A binder for this site on Gigaspora large ribosomal subunit protein mL53 faces three kinds of chemistry side by side: exposed hydrophobic side chains, a helix bearing positive charges, and a strand whose backbone offers hydrogen bonds. All structures and effects on binding described here come from computational prediction, not from experiment.

Target sequence: MLKYINQVDIKFAPFSKASKSSRLFLNRIMTDKARLANPNAIINTVILSDVKKDPRINITYSDGKKIHIRAGDKTIEHVLTIVNKHLRKLQDDEDFAT

Starting minibinder, 81 residues: SNSSELRMLIGVDEDGLGVAIMPKNKPEGNAYFAYLAPAEDVKDLSKKEKRKMAKKYVRKNKDKIKKQLKEGVDLEALLKQ

The two are predicted to dock like this:
């Protein structure tokens, strides 16, 4: 997952219902497999004390594109769809340039 | 110590027992979160027993947690709470 990602900044209340997709996303990117895909990716996590604050995920891709995801109303599948859209573009660009 | 004082929280959802470690006095400071056990393994445990599991996990994973917190931190003080 992290191949084309330079940095992930994630903020969430750790056990709220609205933060479930955020903590599941973090769990996915912190696996040994994900880290091996890009050991240099920076993952910054902030735990919010206020459960009413919307959890958020900011991603900086290898080409400098940045996205901001307000995750409180999104499933993990929706979050992954958003993140993967640009990853597919970067993979296609790499494949074409070969 | 010279490092940030830390707080540890635990919680359970359908995906498991989670642990969160964060600076006590830096609300935007670097934190750590992980699921440490499946829900079925902890469903019958008391809060005290779950907290004991979380401290054991922290002891086993000190280096990984320190790297994620990105500061000179003293996890031993946290584990004594």
């Amino acid at each position: 997952m992290l191949k084309y990602i330079n940095q992930v900044d994630i903020k969430f209340a750790p056990f709220s219902k609205a933060s479930k997709s955020s903590r599941l996303f973090l769990n996915r990117i912190m696996t040994d497999k994900a880290r091996l895909a890009n050991p240099n990716a920076i993952i910054n996590t902030v735990i919010l004390s206020d459960v009413k604050k919307d959890p958020r995920i900011n991603i900086t891709y290898s080409d400098g594109k940045k996205i901001h995801i307000r995750a409180g109303d999104k499933t993990i599948e929706h979050v992954l769809t958003i993140v993967n859209k640009h990853l597919r573009k970067l993979q296609d660009d790499e494949d074409f340039a070969t | 110590s010279n490092s940030s004082e830390l707080r540890m929280l635990i919680g359970v959802d359908e995906d498991g027992l989670g642990v969160a470690i964060m600076p006590k006095n830096k609300p935007e400071g670097n934190a750590y979160f992980a699921y440490l056990a499946p829900a079925e393994d902890v469903k019958d445990l008391s809060k005290k027993e779950k907290r004991k599991m979380a401290k054991k996990y922290v002891r086993k994973n000190k280096d990984k947690i320190k790297k994620q917190l990105k500061e000179g931190v003293d996890l031993e003080a946290l584990l004594k709470q």

Substitutions are always in the binder, and each mutant is compared with the parent, the best design up to that point.

The first mutant, p.Phe33Leu + p.Tyr35Phe, alters the binder's third strand. Phe33 rests against target Phe12, Phe15, Arg23 and Leu26, while Tyr35 lies along target Arg23, Leu24 and Asn27 and hydrogen-bonds to the arginine. Predicted affinity is much lower, with no reliable binding geometry. Losing either the ring at 33 or the hydroxyl at 35 could be responsible.

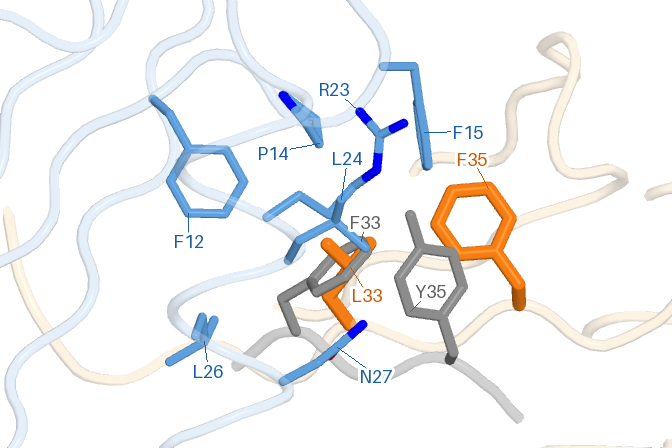
Substitutions p.Phe33Leu + p.Tyr35Phe near target Phe12, Phe15 and Arg23, with old side chains gray, new ones orange and target residues blue. Dashes in these pictures mark polar contacts in a single prediction; some don't hold up in repeat predictions, and the text doesn't count them.

In p.Asp13Glu + p.Asn30Lys + p.Gln68Glu, the original Asp13 forms a salt bridge with target Arg23, Asn30 grazes target Asn44 and Thr45, and Gln68 hydrogen-bonds to the backbone of target Ile43. Predicted affinity is lower. Glu13 touches Arg23 without the salt bridge, and Glu68 pairs with target Arg35. Lys30 bonds to target Ile43 and Asn44 while binder Lys70 lets go of both, so these new bonds may merely replace old ones.

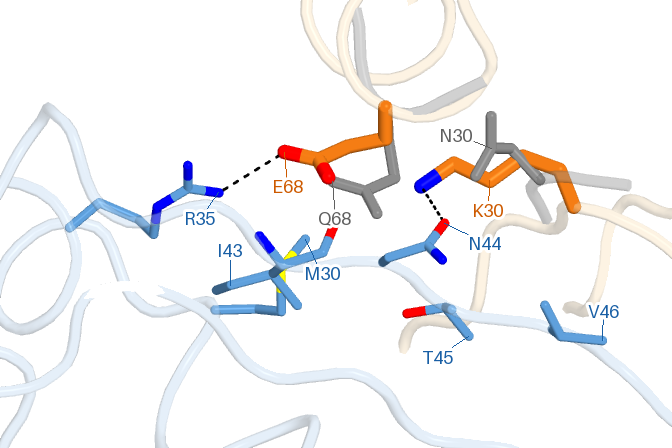
Substitutions p.Asn30Lys + p.Gln68Glu with target Met30, Arg35, Ile43 and Asn44.

Next, p.Asp13Trp + p.Ala20Trp + p.Glu28Gln replaces the acids paired with target Arg23 and Lys11, and a second-strand alanine touching target Pro14, Phe15 and Ile47. The result is far lower predicted affinity and no dependable pose. Lost charge pairing and crowding by tryptophan are both plausible causes.

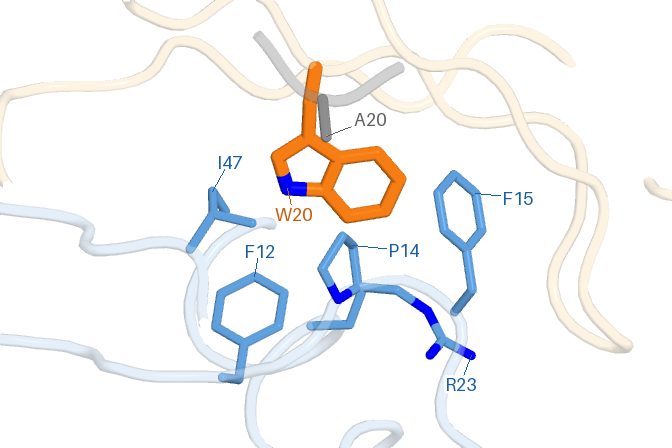
Substitution p.Ala20Trp beside target Pro14, Phe15 and Ile47.

Mutant p.Ile10Tyr + p.Ala31Asn changes Ile10, which brushes target Phe15, and the loop residue Ala31, which shares a backbone hydrogen bond with target Thr45 and sits against target Val46 and Ile47. Predicted affinity falls sharply, and the binder cannot be placed with confidence. Where two backbones come this close, asparagine may not fit, though the tyrosine could also contribute.

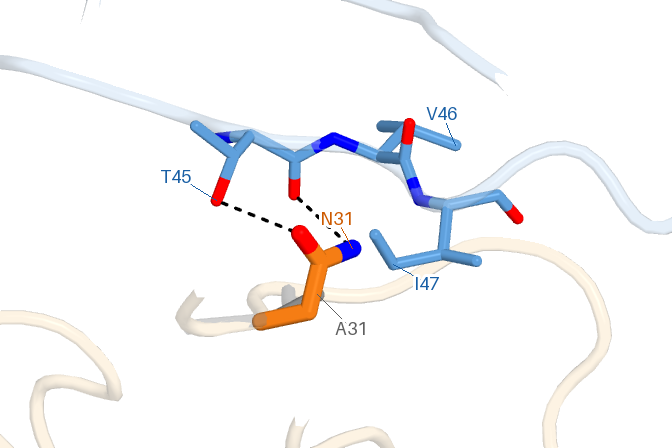
Substitution p.Ala31Asn along target Thr45, Val46 and Ile47.

With p.Ile10Val + p.Gly18Ile, two strand residues that only skim target Phe15 are exchanged. Predicted affinity is higher, and this mutant becomes the parent. Val10 remains marginal, but Ile18 and binder Leu9 now press against Phe15, while binder Ala20 loses touch with it. Covering the aromatic ring with a branched hydrocarbon probably helps, although the two substitutions are not tested separately.

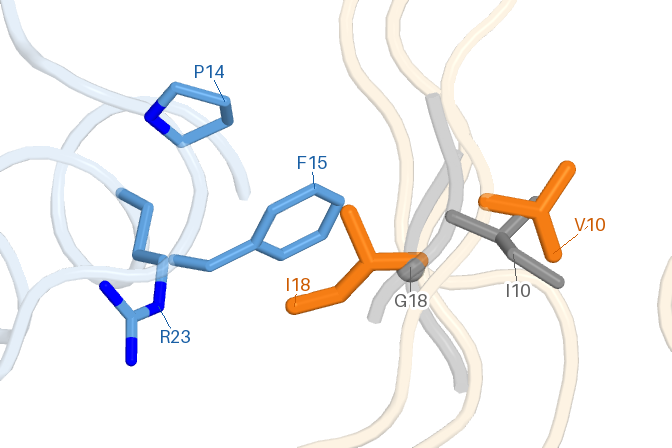
Substitutions p.Ile10Val + p.Gly18Ile near target Pro14, Phe15 and Arg23.

In this parent, p.Asp13Trp + p.Asn30Ser replaces an aspartate that now bridges target Lys20 and Arg23, and an asparagine on the fringe of target Asn44 and Thr45. Much lower predicted affinity follows, without a trustworthy complex. A bulky neutral ring seems a poor replacement for an acid between two positive charges.

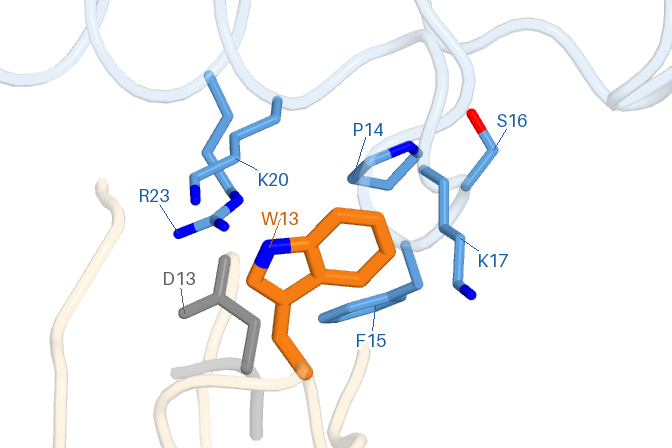
Substitution p.Asp13Trp near target Lys20 and Arg23.

The mutant p.Glu14Trp + p.Ala20Val + p.Glu28Phe alters loop glutamates paired with target Lys20 and Lys11, along with the alanine against target Ile47. Predicted affinity is far lower, and the pose is unresolved. Neither aromatic can form a salt bridge, a likely cost that obscures any effect of valine.

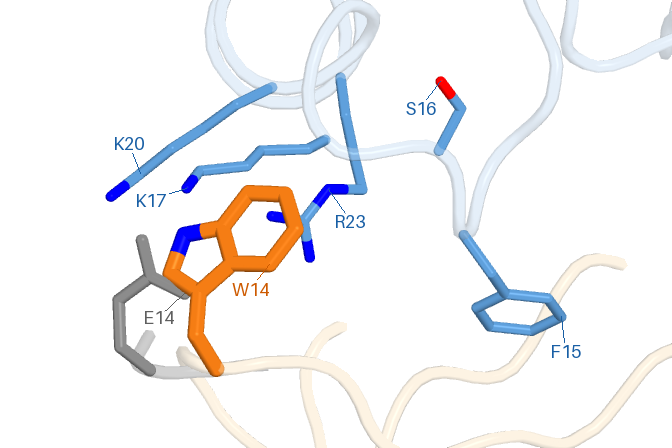
Substitution p.Glu14Trp near target Lys17, Lys20 and Arg23.

For p.Leu9Ile + p.Ala31Lys, the affected contacts are Leu9 with target Phe15 and Ala31 with target Thr45 and Ile47. Predicted affinity drops steeply, leaving no credible pose. Lysine may be too long for the space beside the target strand, though isoleucine could also disturb packing on Phe15.

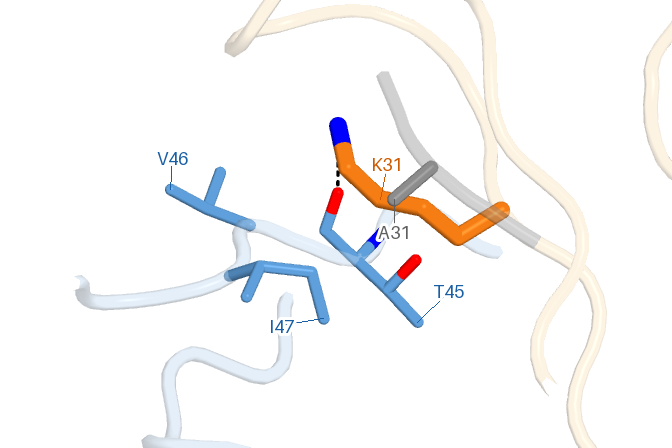
Substitution p.Ala31Lys beside target Thr45, Val46 and Ile47.

In p.Met22Lys + p.Leu69Phe, the second-strand methionine lies against target Ile47, whereas the helical leucine has no persistent target contact. Predicted affinity is essentially unchanged, so the parent stays. Lys22 keeps the Ile47 contact and hydrogen-bonds to that residue's backbone and to target Ser49. Losses elsewhere, including the bond from binder Lys70 to target Asn44, may offset these additions.

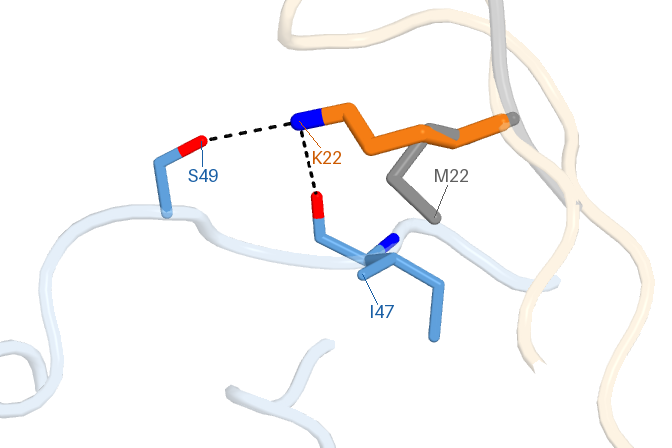
Substitution p.Met22Lys with target Ile47 and Ser49.

Mutant p.Ser3Leu + p.Met22Lys + p.Ala77Glu replaces the same methionine on target Ile47, plus a loop serine and a helical alanine that lack lasting target contacts. Predicted affinity is higher, and all three substitutions pass into the new parent. Lys22 makes the same hydrogen bonds, this time with Lys70 keeping its own, and binder Phe33 reaches Ile47. Lysine plausibly suits this spot by offering a hydrocarbon stem and a polar tip. It cannot take sole credit, however, and contacts do not explain any role of Leu3 or Glu77, which remain off the interface.

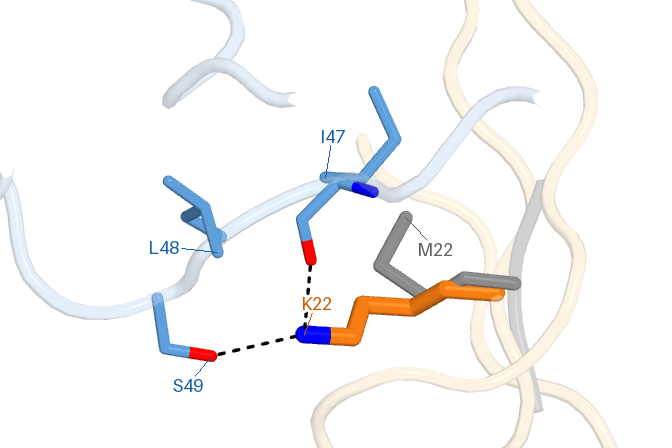
Substitution p.Met22Lys with target Ile47, Leu48 and Ser49.

Next comes p.Leu9His + p.Gly11Ile + p.Tyr35Val. Leu9 leans on target Phe15, Gly11 just reaches it, and Tyr35 spans target Arg23, Leu24 and Asn27. The mutant has much lower predicted affinity and no well-defined placement. Valine lacks tyrosine's reach and hydroxyl, and the other changes may upset the cover over Phe15.

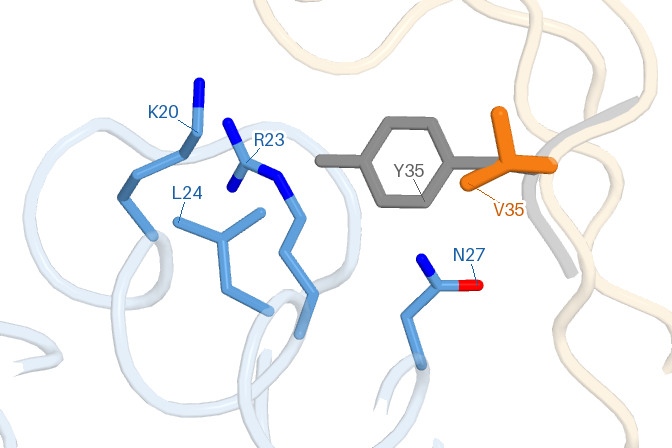
Substitution p.Tyr35Val, overlaid on the parent's pose, with target Arg23, Leu24 and Asn27.

The pair p.Ala31Lys + p.Phe33Asn replaces the alanine beside target Thr45 to Ile47 and the ring among target Phe12, Arg23, Leu26 and Ile47. Predicted affinity is far lower, with no convincing pose. Two polar side chains probably match this largely hydrophobic patch poorly.

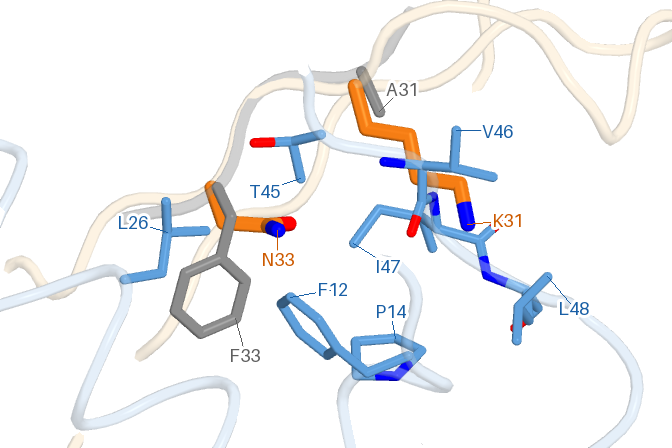
Substitutions p.Ala31Lys + p.Phe33Asn, overlaid on the parent's pose, with target Phe12, Leu26 and Ile47.

With p.Ala31Leu + p.Tyr35Lys, the alanine on the target strand changes together with the tyrosine bonded to target Arg23. Predicted affinity is again much lower, and the arrangement is uncertain. Leucine is nonpolar, which hints that size matters at 31, but repulsion between Lys35 and target Arg23 could also account for the result.

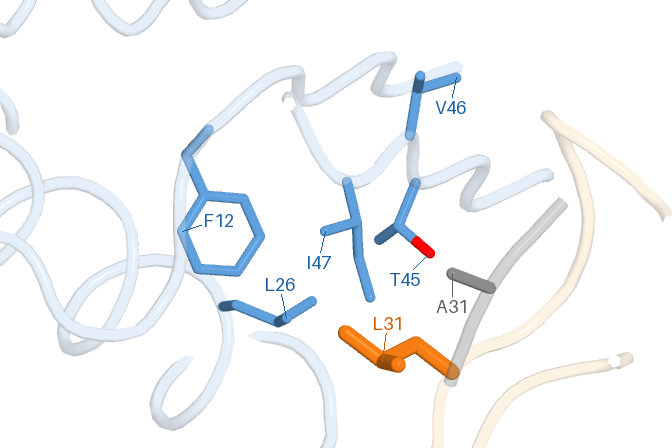
Substitution p.Ala31Leu near target Leu26, Thr45 and Ile47.

In p.Ala20Arg + p.Tyr35Gln, the outgoing alanine touches target Pro14 and Ile47, and the tyrosine lies on the target helix around Arg23. A large fall in predicted affinity results, and no reliable complex emerges. Arginine may crowd a nonpolar contact, while glutamine can hydrogen-bond but offers no aromatic face.

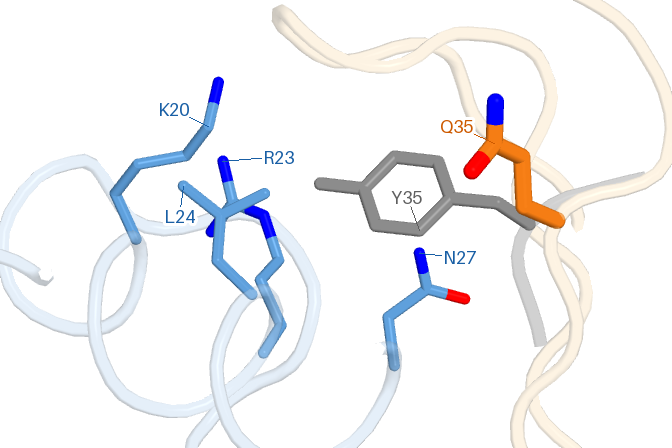
Substitution p.Tyr35Gln, overlaid on the parent's pose, with target Arg23, Leu24 and Asn27.

Mutant p.Val10Ile + p.Ile18Gly restores two starting residues, where Val10 skims target Phe15 and Ile18 rests on it. Predicted affinity is much lower. Ile10 and Gly18 hardly reach the ring, binder Leu9 loses it, and binder Asp13 gives up its salt bridge to target Lys20. Although binder Phe33 regains Phe15, the reversal supports the value of covering that ring from position 18.

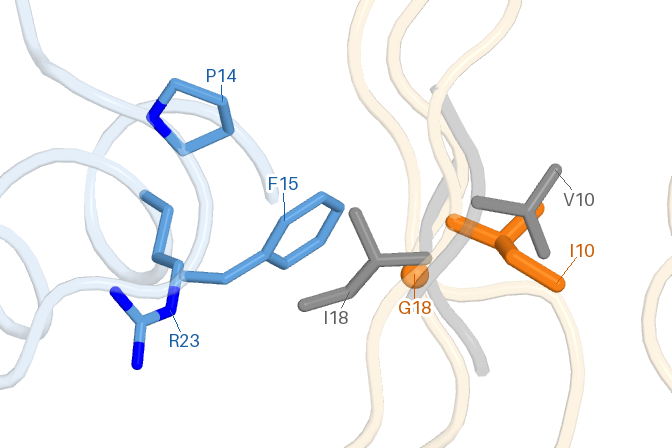
Substitutions p.Val10Ile + p.Ile18Gly near target Pro14, Phe15 and Arg23.

The combination p.Gly11Phe + p.Phe33Arg + p.Gln68Tyr changes the glycine at the edge of target Phe15, the ring against target Phe12, Arg23, Leu26 and Ile47, and the glutamine bonded to target Ile43. Predicted affinity is far lower, without a secure pose. Placing a positive charge in a hydrophobic patch beside Arg23 is one likely cause among the three changes.

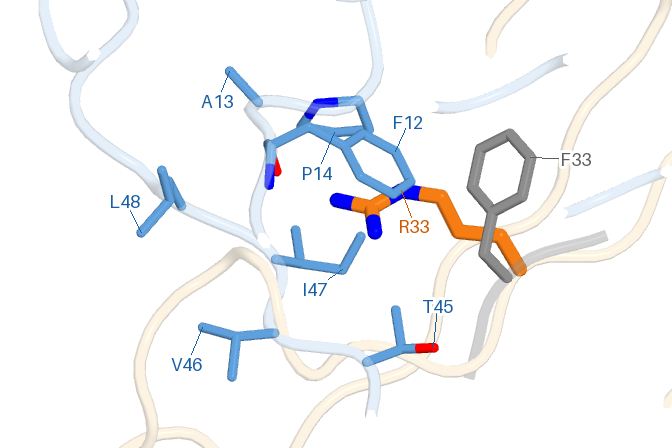
Substitution p.Phe33Arg, overlaid on the parent's pose, with target Phe12, Pro14 and Ile47.

The best design overall carries p.Ser3Leu + p.Ile10Val + p.Gly18Ile + p.Met22Lys + p.Ala77Glu. Its predicted affinity is higher than that of the starting design, and its interface is modelled with confidence.

Final sequence: SNLSELRMLVGVDEDGLIVAIKPKNKPEGNAYFAYLAPAEDVKDLSKKEKRKMAKKYVRKNKDKIKKQLKEGVDLEELLKQ

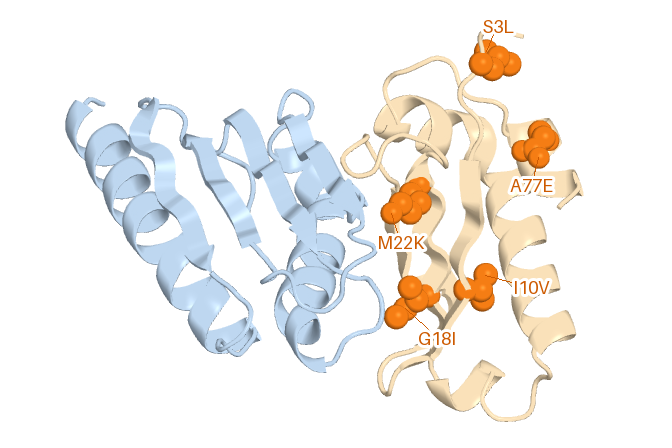
The final complex, with the target pale blue, the binder pale orange and side chains that differ from the start as orange spheres.

The predictions favor a binder that covers target Phe15 with aliphatic side chains, here Leu9 and Ile18, and keeps Phe33 in the hydrophobic patch and Tyr35 against the target helix. They favor acids at binder positions 13, 14 and 15 facing target Lys20 and Arg23, and at 28 facing target Lys11. Along the target stretch from Ile43 to Ser49, the favored design makes hydrogen bonds through Gln68, Lys70, the Ala31 backbone and Lys22, although methionine also serves at 22. Changes to avoid are larger side chains at binder positions 11, 20 and 31, replacement of Phe33 or Tyr35, and aromatics in place of the paired acids. Each was tested only alongside other substitutions, so these position-by-position preferences remain inferences.